The target is translation initiation factor 1A 1 from Halobacterium salinarum.

Target sequence: MSDDGGGRKNLRMPEDDEVFAEVTDMLGANRVQVRCADGEERTARIPGRMQKRIWIREDDIVLVEPWDWQDDKADVTWRYEKSDADQLREEGHIE

Starting nanobody, numbered sequentially along its chain: QVQLQESGGGLVQAGGSLRLSCTTSGRTSFLKFLSWFRQAPGEEREFVGAISWSGGTTYYADSVKGRFTISRDNAKNTFYLQMNSLKTEDTAVYYCAAAAIKRYLTRPGKIKYWGQGTQVTVSS

Backbone model:
Amino acid sequence: MSDDGGGRKNLRMPEDDEVFAEVTDMLGANRVQVRCADGEERTARIPGRMQKRIWIREDDIVLVEPWDWQDDKADVTWRYEKSDADQLREEGHIE
Amino acid sequence: QVQLQESGGGLVQAGGSLRLSCTTSGRTSFLKFLSWFRQAPGEEREFVGAISWSGGTTYYADSVKGRFTISRDNAKNTFYLQMNSLKTEDTAVYYCAAAAIKRYLTRPGKIKYWGQGTQVTVSS
């Protein structure tokens, strides 16, 4: 059931090539270092459309899609609000 | 940590059958695919097949289609590789591996989580 403004949200979950990640460092040039749920650390690019709408900070929870060519690189595809990240932890989806 | 453990390997005659198990433990909520690979001496690890963690969709290498079946027992956190109509060329160490990213399920160099392997020997 989709969230409609008063209760528990149906949160976006990773697509097949996405993983949860935590931002561990801001690297400049629209890049962040992330610790990914699959145990990898990656440098993730923040796509231009997100740069205009979203401010990503250290400790944010994001979804990333690793690059097909270069496994230690990724694109950020989603940023969770703090309350949504808290819900993910409560439900056991992330630590 | 994710831990994977294979079992069920052994010696079997050509034409016979064998079922391998892969038991999963630890924090597995981020995993999306369980893959089986095999490695004969002097060869690279070869993709055998995979199953999605949810939904049960299966994938098979052409060399095993119709002979091998992958399934899951949710109650035991166990995945199975049923191998039928075994041939001598199926002789290998079989590994289970787990991936969080669909593109990696056939790419052993991209997969971080592996079992220790179980030997399957098919005699003529």

All structures and binding changes here are computed predictions, not laboratory measurements.

## Step 1: R27T and I101Y

The binder's R27, in CDR1, forms a salt bridge with target E95, while I101, in CDR3, rests against target D17, V19 and P66. Would adopting R27T and I101Y improve predicted binding?

Result: No, it is a lateral change, and the starting design stays. T27 has no lasting contact. Y101 keeps the isoleucine's partners and adds a hydrogen bond to target D38, while binder K102 loses its salt bridge to target D16. Gains and losses may cancel.

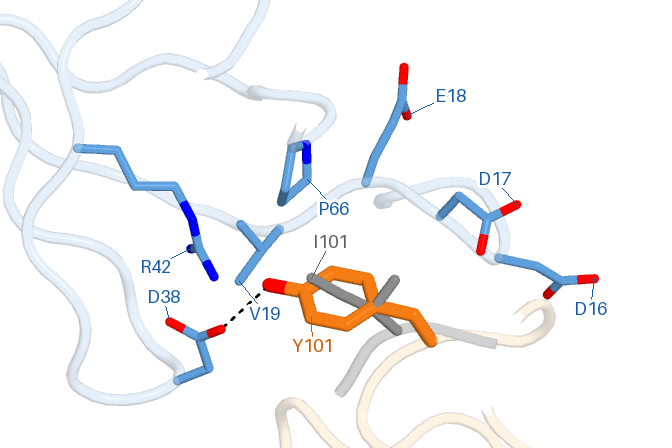
I101Y near target D17, V19, D38 and P66, with the old side chain gray, the new one orange and target residues blue. The close-ups each come from a single predicted structure, whose polar contacts are dashed; only those that persist from model to model count as bonds in the text.

## Step 2: I101G and K102R

Next to I101 and its packing site, binder K102 forms a salt bridge with target D16 and hydrogen-bonds through its backbone to D16 and D17. Is predicted binding better after I101G and K102R, or not?

Result: It is far worse, and both mutations are dropped. The variant cannot be placed reliably on the target. Glycine removes a packing side chain and may loosen CDR3, although the two mutations are not separated here.

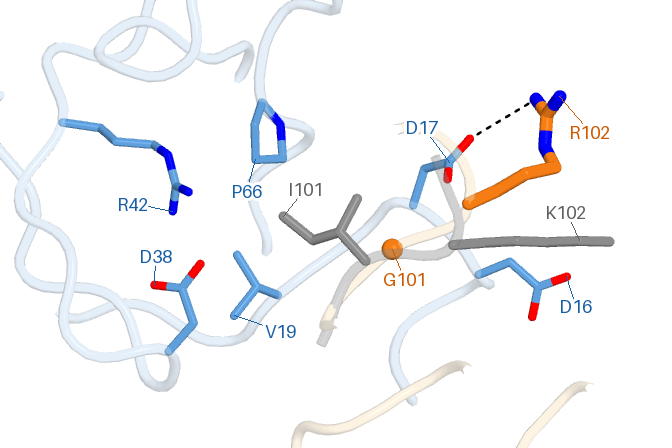
I101G and K102R with target D16, D17, V19 and P66.

## Step 3: T106D

The binder's T106 lies in CDR3 but has no regular partner on the target. Is the T106D variant predicted to bind more strongly than the best design so far?

Result: No, it is about equivalent, so T106 stays. D106 also makes no stable contact, which probably explains why an acidic target tolerates this extra negative charge.

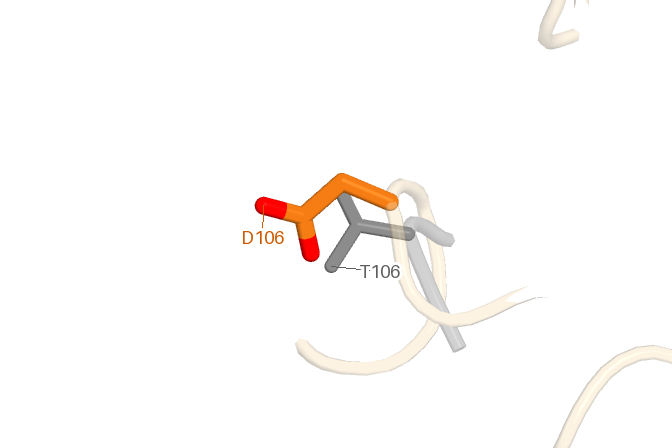
T106D, with no target residue close enough to draw.

## Step 4: R103N and Y113K

In CDR3, R103 forms salt bridges with target D17, E65 and D68 and a hydrogen bond to the backbone of P66. Binder Y113 lies against target D38 and hydrogen-bonds to its backbone. What happens to modelled binding with R103N and Y113K?

Result: It gets weaker, and neither is kept. N103 retains only a backbone hydrogen bond to target D17, and K113 disengages. Binder I101 loses target V19, and binder K102 its salt bridge, though binder Y104 gains a hydrogen bond to target R42. Reduced packing along CDR3 is a plausible cause, with either mutation contributing.

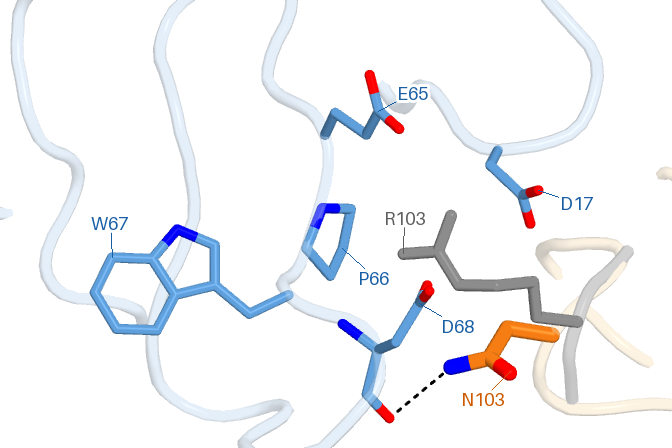
R103N with target D17, E65, P66 and D68.

## Step 5: F30Q and A100D

F30, in CDR1, covers target A37 and D38. A100, in CDR3, only grazes target D16, E18 and D38. Would switching to F30Q and A100D improve expected binding?

Result: No, it is a large setback, and the pair is discarded. No dependable binding arrangement emerges. Glutamine gives up an aromatic surface, and aspartate brings negative charge toward acidic target residues; either could be costly.

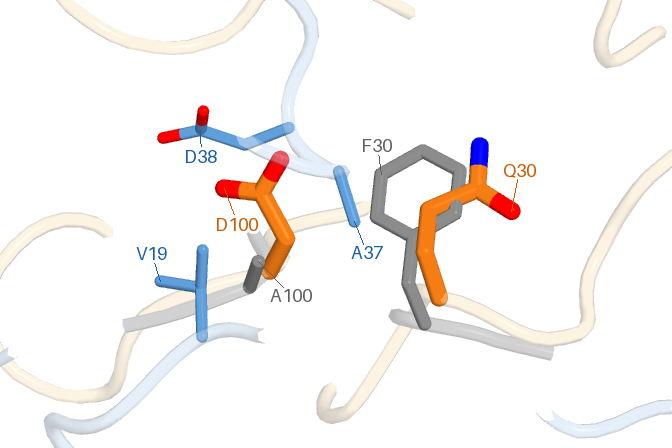
F30Q and A100D with target V19, A37 and D38.

## Step 6: L31V and G109E

Neither L31 in CDR1 nor G109 in CDR3 touches the target consistently. Is predicted binding better after L31V and G109E, or not?

Result: Better, yes, and both mutations are carried forward. V31 and E109 also lack stable target contacts, so the contacts do not explain the gain. An effect on loop shape is possible, from either mutation or both.

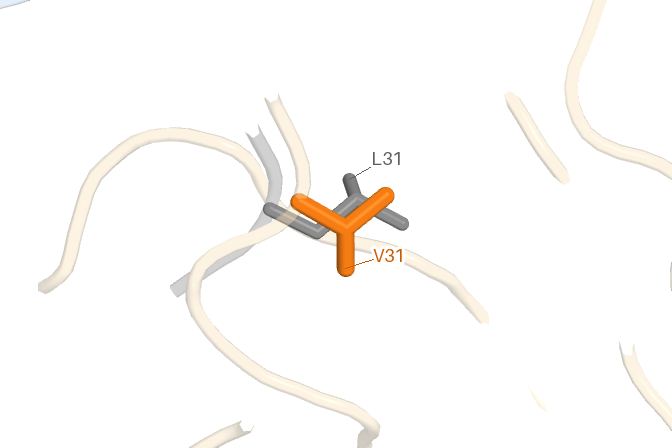
L31V, with no target residue near enough to show.

## Step 7: K32D and K110Q

In the best design so far, K32 in CDR1 hydrogen-bonds to the backbone of target E18, and K110 in CDR3 forms a salt bridge with target D71. Is the variant with K32D and K110Q a stronger binder in the prediction?

Result: No, it is far weaker, and both lysines stay. The complex has no reliable geometry. Together the mutations remove positive charge and introduce a carboxylate where the binder faces an acidic loop, so poorer charge matching is a likely cause.

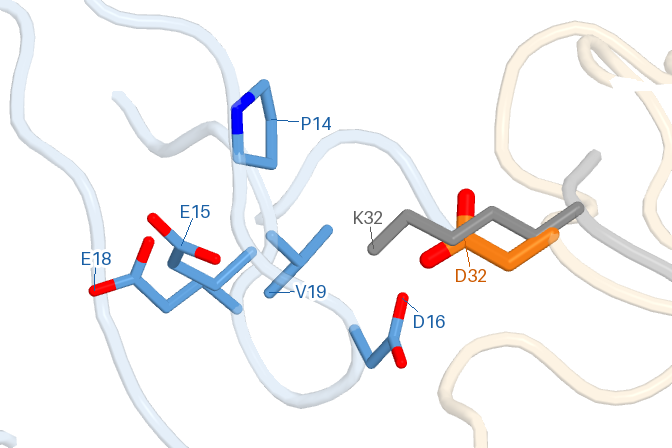
K32D with target P14, E15, D16 and E18.

## Step 8: R103M

Binder R103 still pairs its charge with target D17, E65 and D68. What happens to predicted binding if we go with R103M, which is long but uncharged?

Result: It is roughly unchanged, and R103 stays. M103 keeps the backbone hydrogen bond to target D17 and nestles against P66 and D68. Binder Y104 gains a hydrogen bond to target R42, and binder K112 a salt bridge to target E40, while the binder's K102 salt bridge and Y113 packing disappear. The arginine's charge seems replaceable when other contacts compensate.

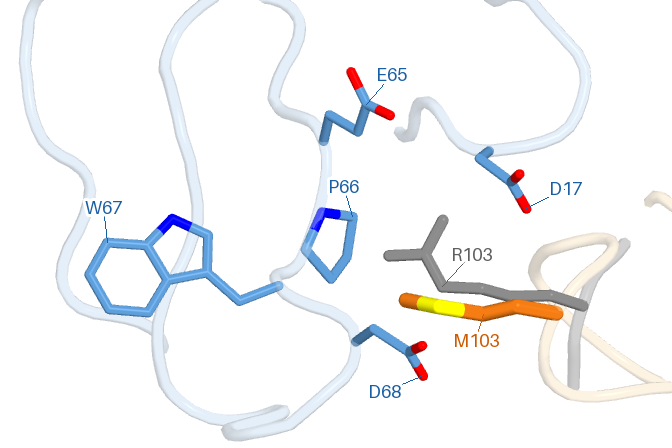
R103M with target D17, E65, P66 and D68.

## Step 9: S29R and F30T

In CDR1, S29 brushes target G92 and H93, and F30 sits against target A37 and D38. Would trading the best design so far for the S29R and F30T variant improve modelled binding?

Result: No, it is a setback, and neither is kept. R29 hydrogen-bonds to target H93 and the backbone of G92, but T30 hardly reaches A37 and D38. Binder Y113 also loses its hold on target D38, and binder K102 its salt bridge. The losses around target D38 probably outweigh the new bonds.

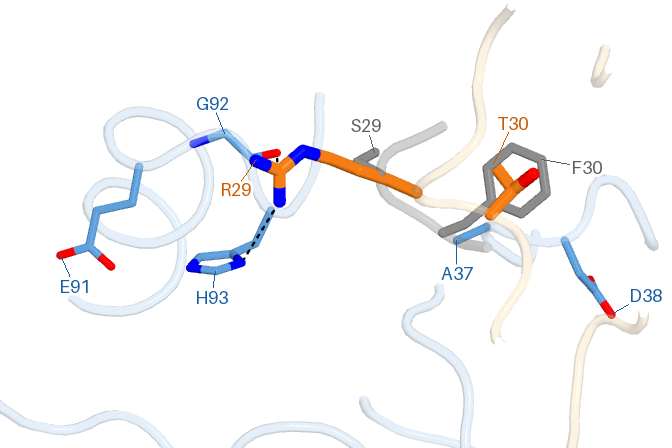
S29R and F30T with target A37, D38, G92 and H93.

## Step 10: R103Y

Besides its salt bridges, binder R103 lies along target D17 and D68. Is computed binding better after R103Y, or not?

Result: Not better; it is about the same, and arginine remains. Y103 keeps the backbone hydrogen bond to target D17 and the packing against D68. Binder Y104 gains a hydrogen bond to target R42, while binder K102 and R107 lose their salt bridges to target D16 and D68. As with methionine, the backbone bond and some packing may be enough here.

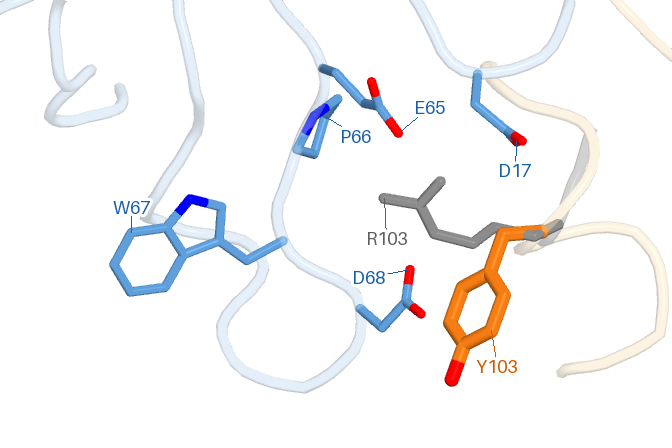
R103Y with target D17, E65, P66 and D68.

## Step 11: W53F

The binder's W53, in CDR2, makes no persistent contact with the target. Is the W53F variant expected to bind more strongly than the best design so far?

Result: Yes, stronger, and W53F joins L31V and G109E. F53 has no stable target contact either. Binder F33 now meets target D16, while binder A100 loses its packing against target D38 and binder R107 its salt bridge to target D68. The benefit looks indirect: the smaller ring may let CDR1 settle differently.

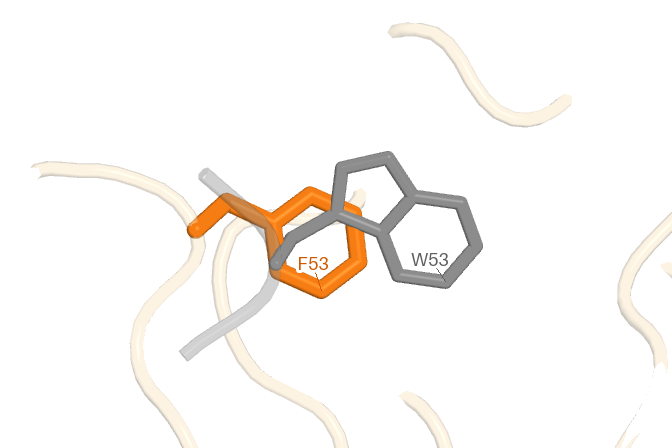
W53F, with no target residue within drawing range.

## Step 12: S29T and R103W

Binder S29 now rests against target H93. Binder R103 forms salt bridges with target D17 and D68 and hydrogen-bonds to the backbone of P66. What happens to predicted binding with S29T and R103W?

Result: It gets much weaker, and both are dropped. T29 only skims target G92 and H93. W103 keeps its backbone bond to target D17 and its packing against D17 and D68, but loses the other bonds; binder R107 regains its salt bridge. Since methionine and tyrosine are tolerated, lost charge alone is an unlikely explanation. Tryptophan's bulk or threonine's branching may be responsible.

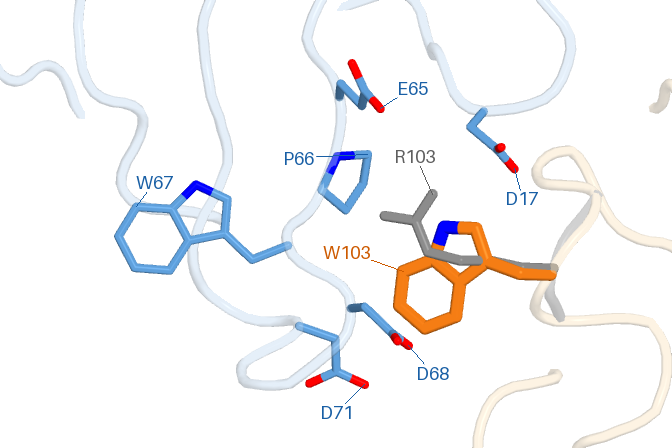
R103W with target D17, P66, D68 and D71.

## Step 13: K102R and I111L

Binder K102 holds target D16 and D17 through its backbone and D16 through its charge. I111, also in CDR3, has no consistent target partner. Would taking K102R and I111L improve predicted binding?

Result: No, it is a setback, and the pair is not kept. R102 preserves the backbone bonds and packing but lacks the salt bridge. L111 stays out of the interface, and binder R107 regains its salt bridge to target D68. These contacts do not settle the cause, which could be an effect of L111 on the loop's shape.

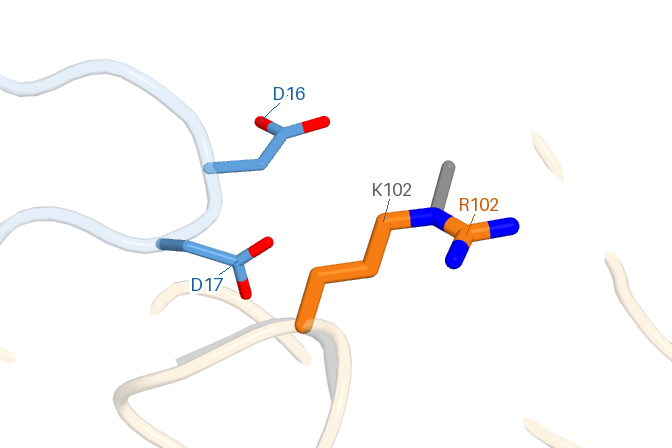
K102R with target D16 and D17.

## Step 14: S29T and I101R

In the best design so far, S29 touches target H93, and I101 fits against target D17 and P66. Is modelled binding better after S29T and I101R, or not?

Result: It is far worse, and both are discarded. No trustworthy placement on the target is found. A long, charged arginine may fit poorly where isoleucine packs, even among acidic residues. However, S29T also appears in the large loss of step 12, so I101R cannot be singled out.

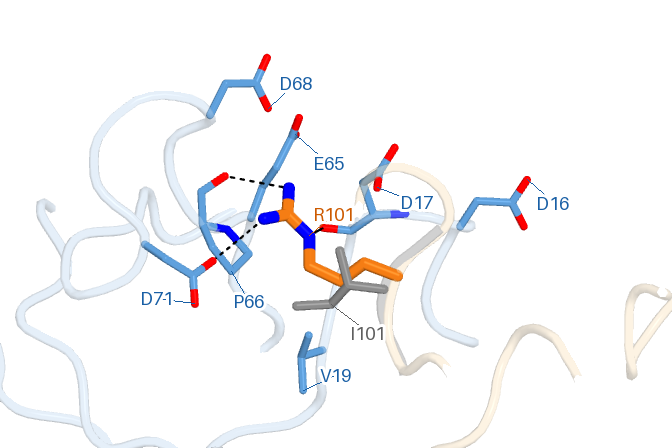
I101R with target D17, V19, E65 and P66.

## Step 15: F33E and Y104V

F33, in CDR1, leans on target D16, and Y104, in CDR3, hydrogen-bonds to target R42. Is the variant with F33E and Y104V predicted to be a stronger binder?

Result: No, far weaker, so both aromatic residues stay. The variant's position on the target is too uncertain to assign contacts. Glutamate could repel target D16, and valine lacks tyrosine's reach and hydroxyl group; either may contribute.

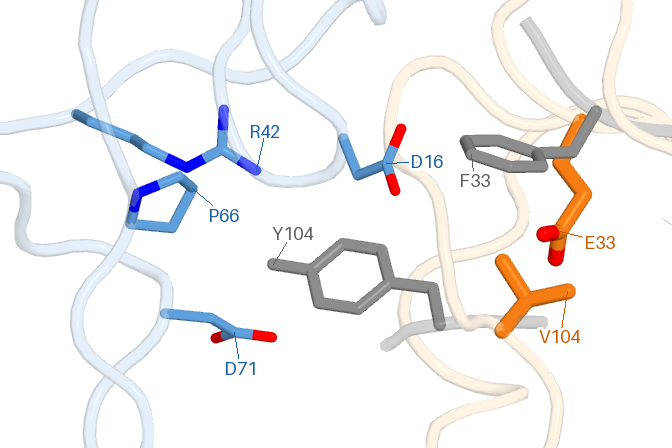
Y104V and F33E laid onto the earlier design's pose, with target D16, R42, P66 and D71.

## Step 16: I101F

Binder I101 presents a compact, branched side chain to target D17 and P66. What happens to computed binding with I101F alone?

Result: It gets much weaker, and isoleucine stays. F101 spreads over target D17, E18, V19, D38 and P66. Binder K32 trades its hydrogen bond to the backbone of target E15 for packing against P14 and D16, and binder K112 gains a bond to the backbone of target D38. Target D16 loses both its packing with binder F33 and its salt bridge with binder K102.

The ring may displace its neighbors and cover acidic groups without offering a polar partner. Tyrosine's hydrogen bond to target D38 could explain its milder outcome in step 1, though that variant also differs elsewhere.

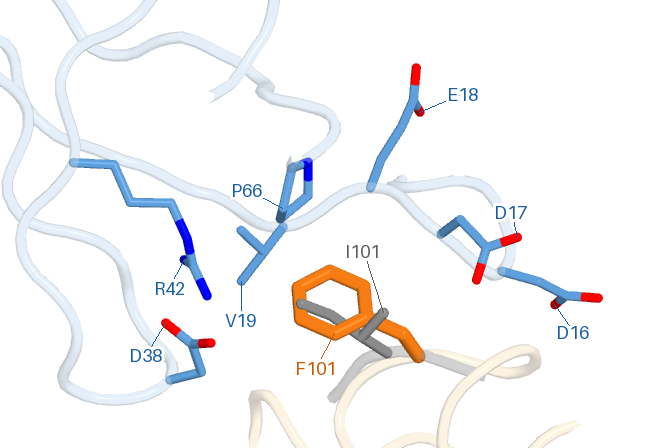
I101F with target D17, E18, V19, D38 and P66.

## Step 17: K102R and L105I

Binder K102 has its salt bridge to target D16 and backbone bonds to D16 and D17. L105, further along CDR3, has no lasting target contact. Would moving to K102R and L105I improve predicted binding?

Result: Yes, it is an improvement, and both are kept. R102 retains the backbone bonds and packing without the salt bridge, and I105 makes no stable contact, so the contacts do not explain the gain. K102R fares worse with I111L in the same background, which suggests that the accompanying mutation matters, perhaps through the shape of CDR3.

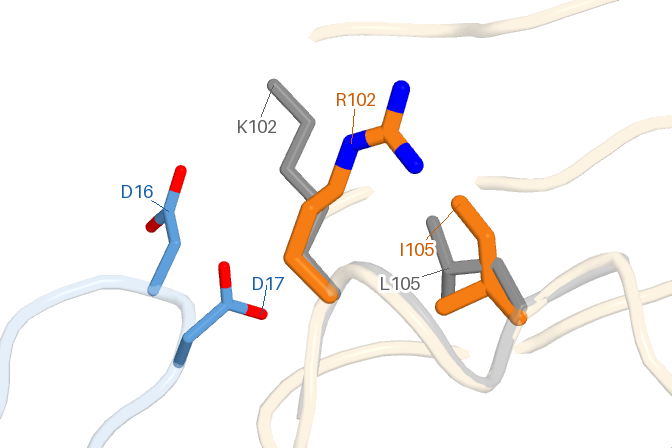
K102R and L105I with target D16 and D17.

## The final design and what the target wants

The best design overall carries L31V, W53F, K102R, L105I and G109E, and is predicted to bind far better than the starting nanobody, with a confidently modelled interface.

Final sequence: QVQLQESGGGLVQAGGSLRLSCTTSGRTSFVKFLSWFRQAPGEEREFVGAISFSGGTTYYADSVKGRFTISRDNAKNTFYLQMNSLKTEDTAVYYCAAAAIRRYITRPEKIKYWGQGTQVTVSS

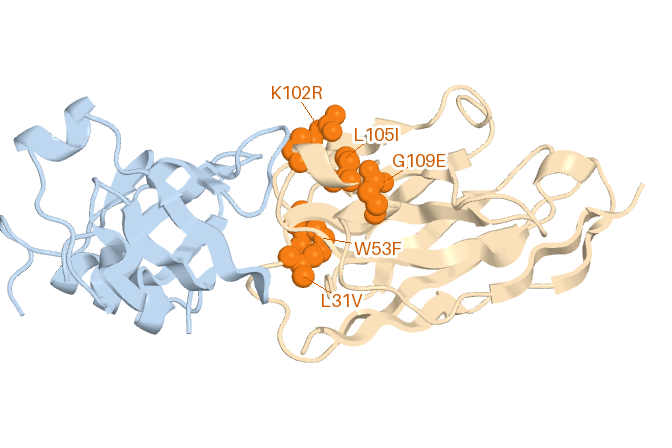
The whole final complex, with the target pale blue, the binder pale orange and side chains that differ from the start as orange spheres.

The predictions favor a CDR3 whose backbone at positions 102 and 103 hydrogen-bonds to target D16 and D17, with a compact isoleucine at 101 against target D17, V19 and P66. Lysine or arginine can serve at 102, depending on the rest of the loop. Arginine at 103 matches target D17, E65 and D68, though methionine and tyrosine do about as well.

Around this core, they favor aromatic binder residues: F30 and Y113 at target D38, F33 at target D16, and Y104 at target R42. Binder lysines complete the interface, with K32 reaching the target backbone at E15 and E18, K110 pairing with target D71, and K112 reaching the backbone of target G39. Support for these surrounding positions comes from modelled contacts and paired mutations, so their individual shares are uncertain.

The predictions argue against phenylalanine at binder position 101. Less directly, they disfavor glycine or arginine there, threonine at 29, tryptophan at 103, removal of the interface aromatics, and acidic side chains at 32, 33 or 100, which face acidic target loops. Negative charge is tolerated away from the contacts, at 106 and 109. Every predicted gain includes a conservative mutation at a position without stable target contact (31, 53 or 105), so the favored approach is to preserve the interface chemistry and make small adjustments to the loop residues around it.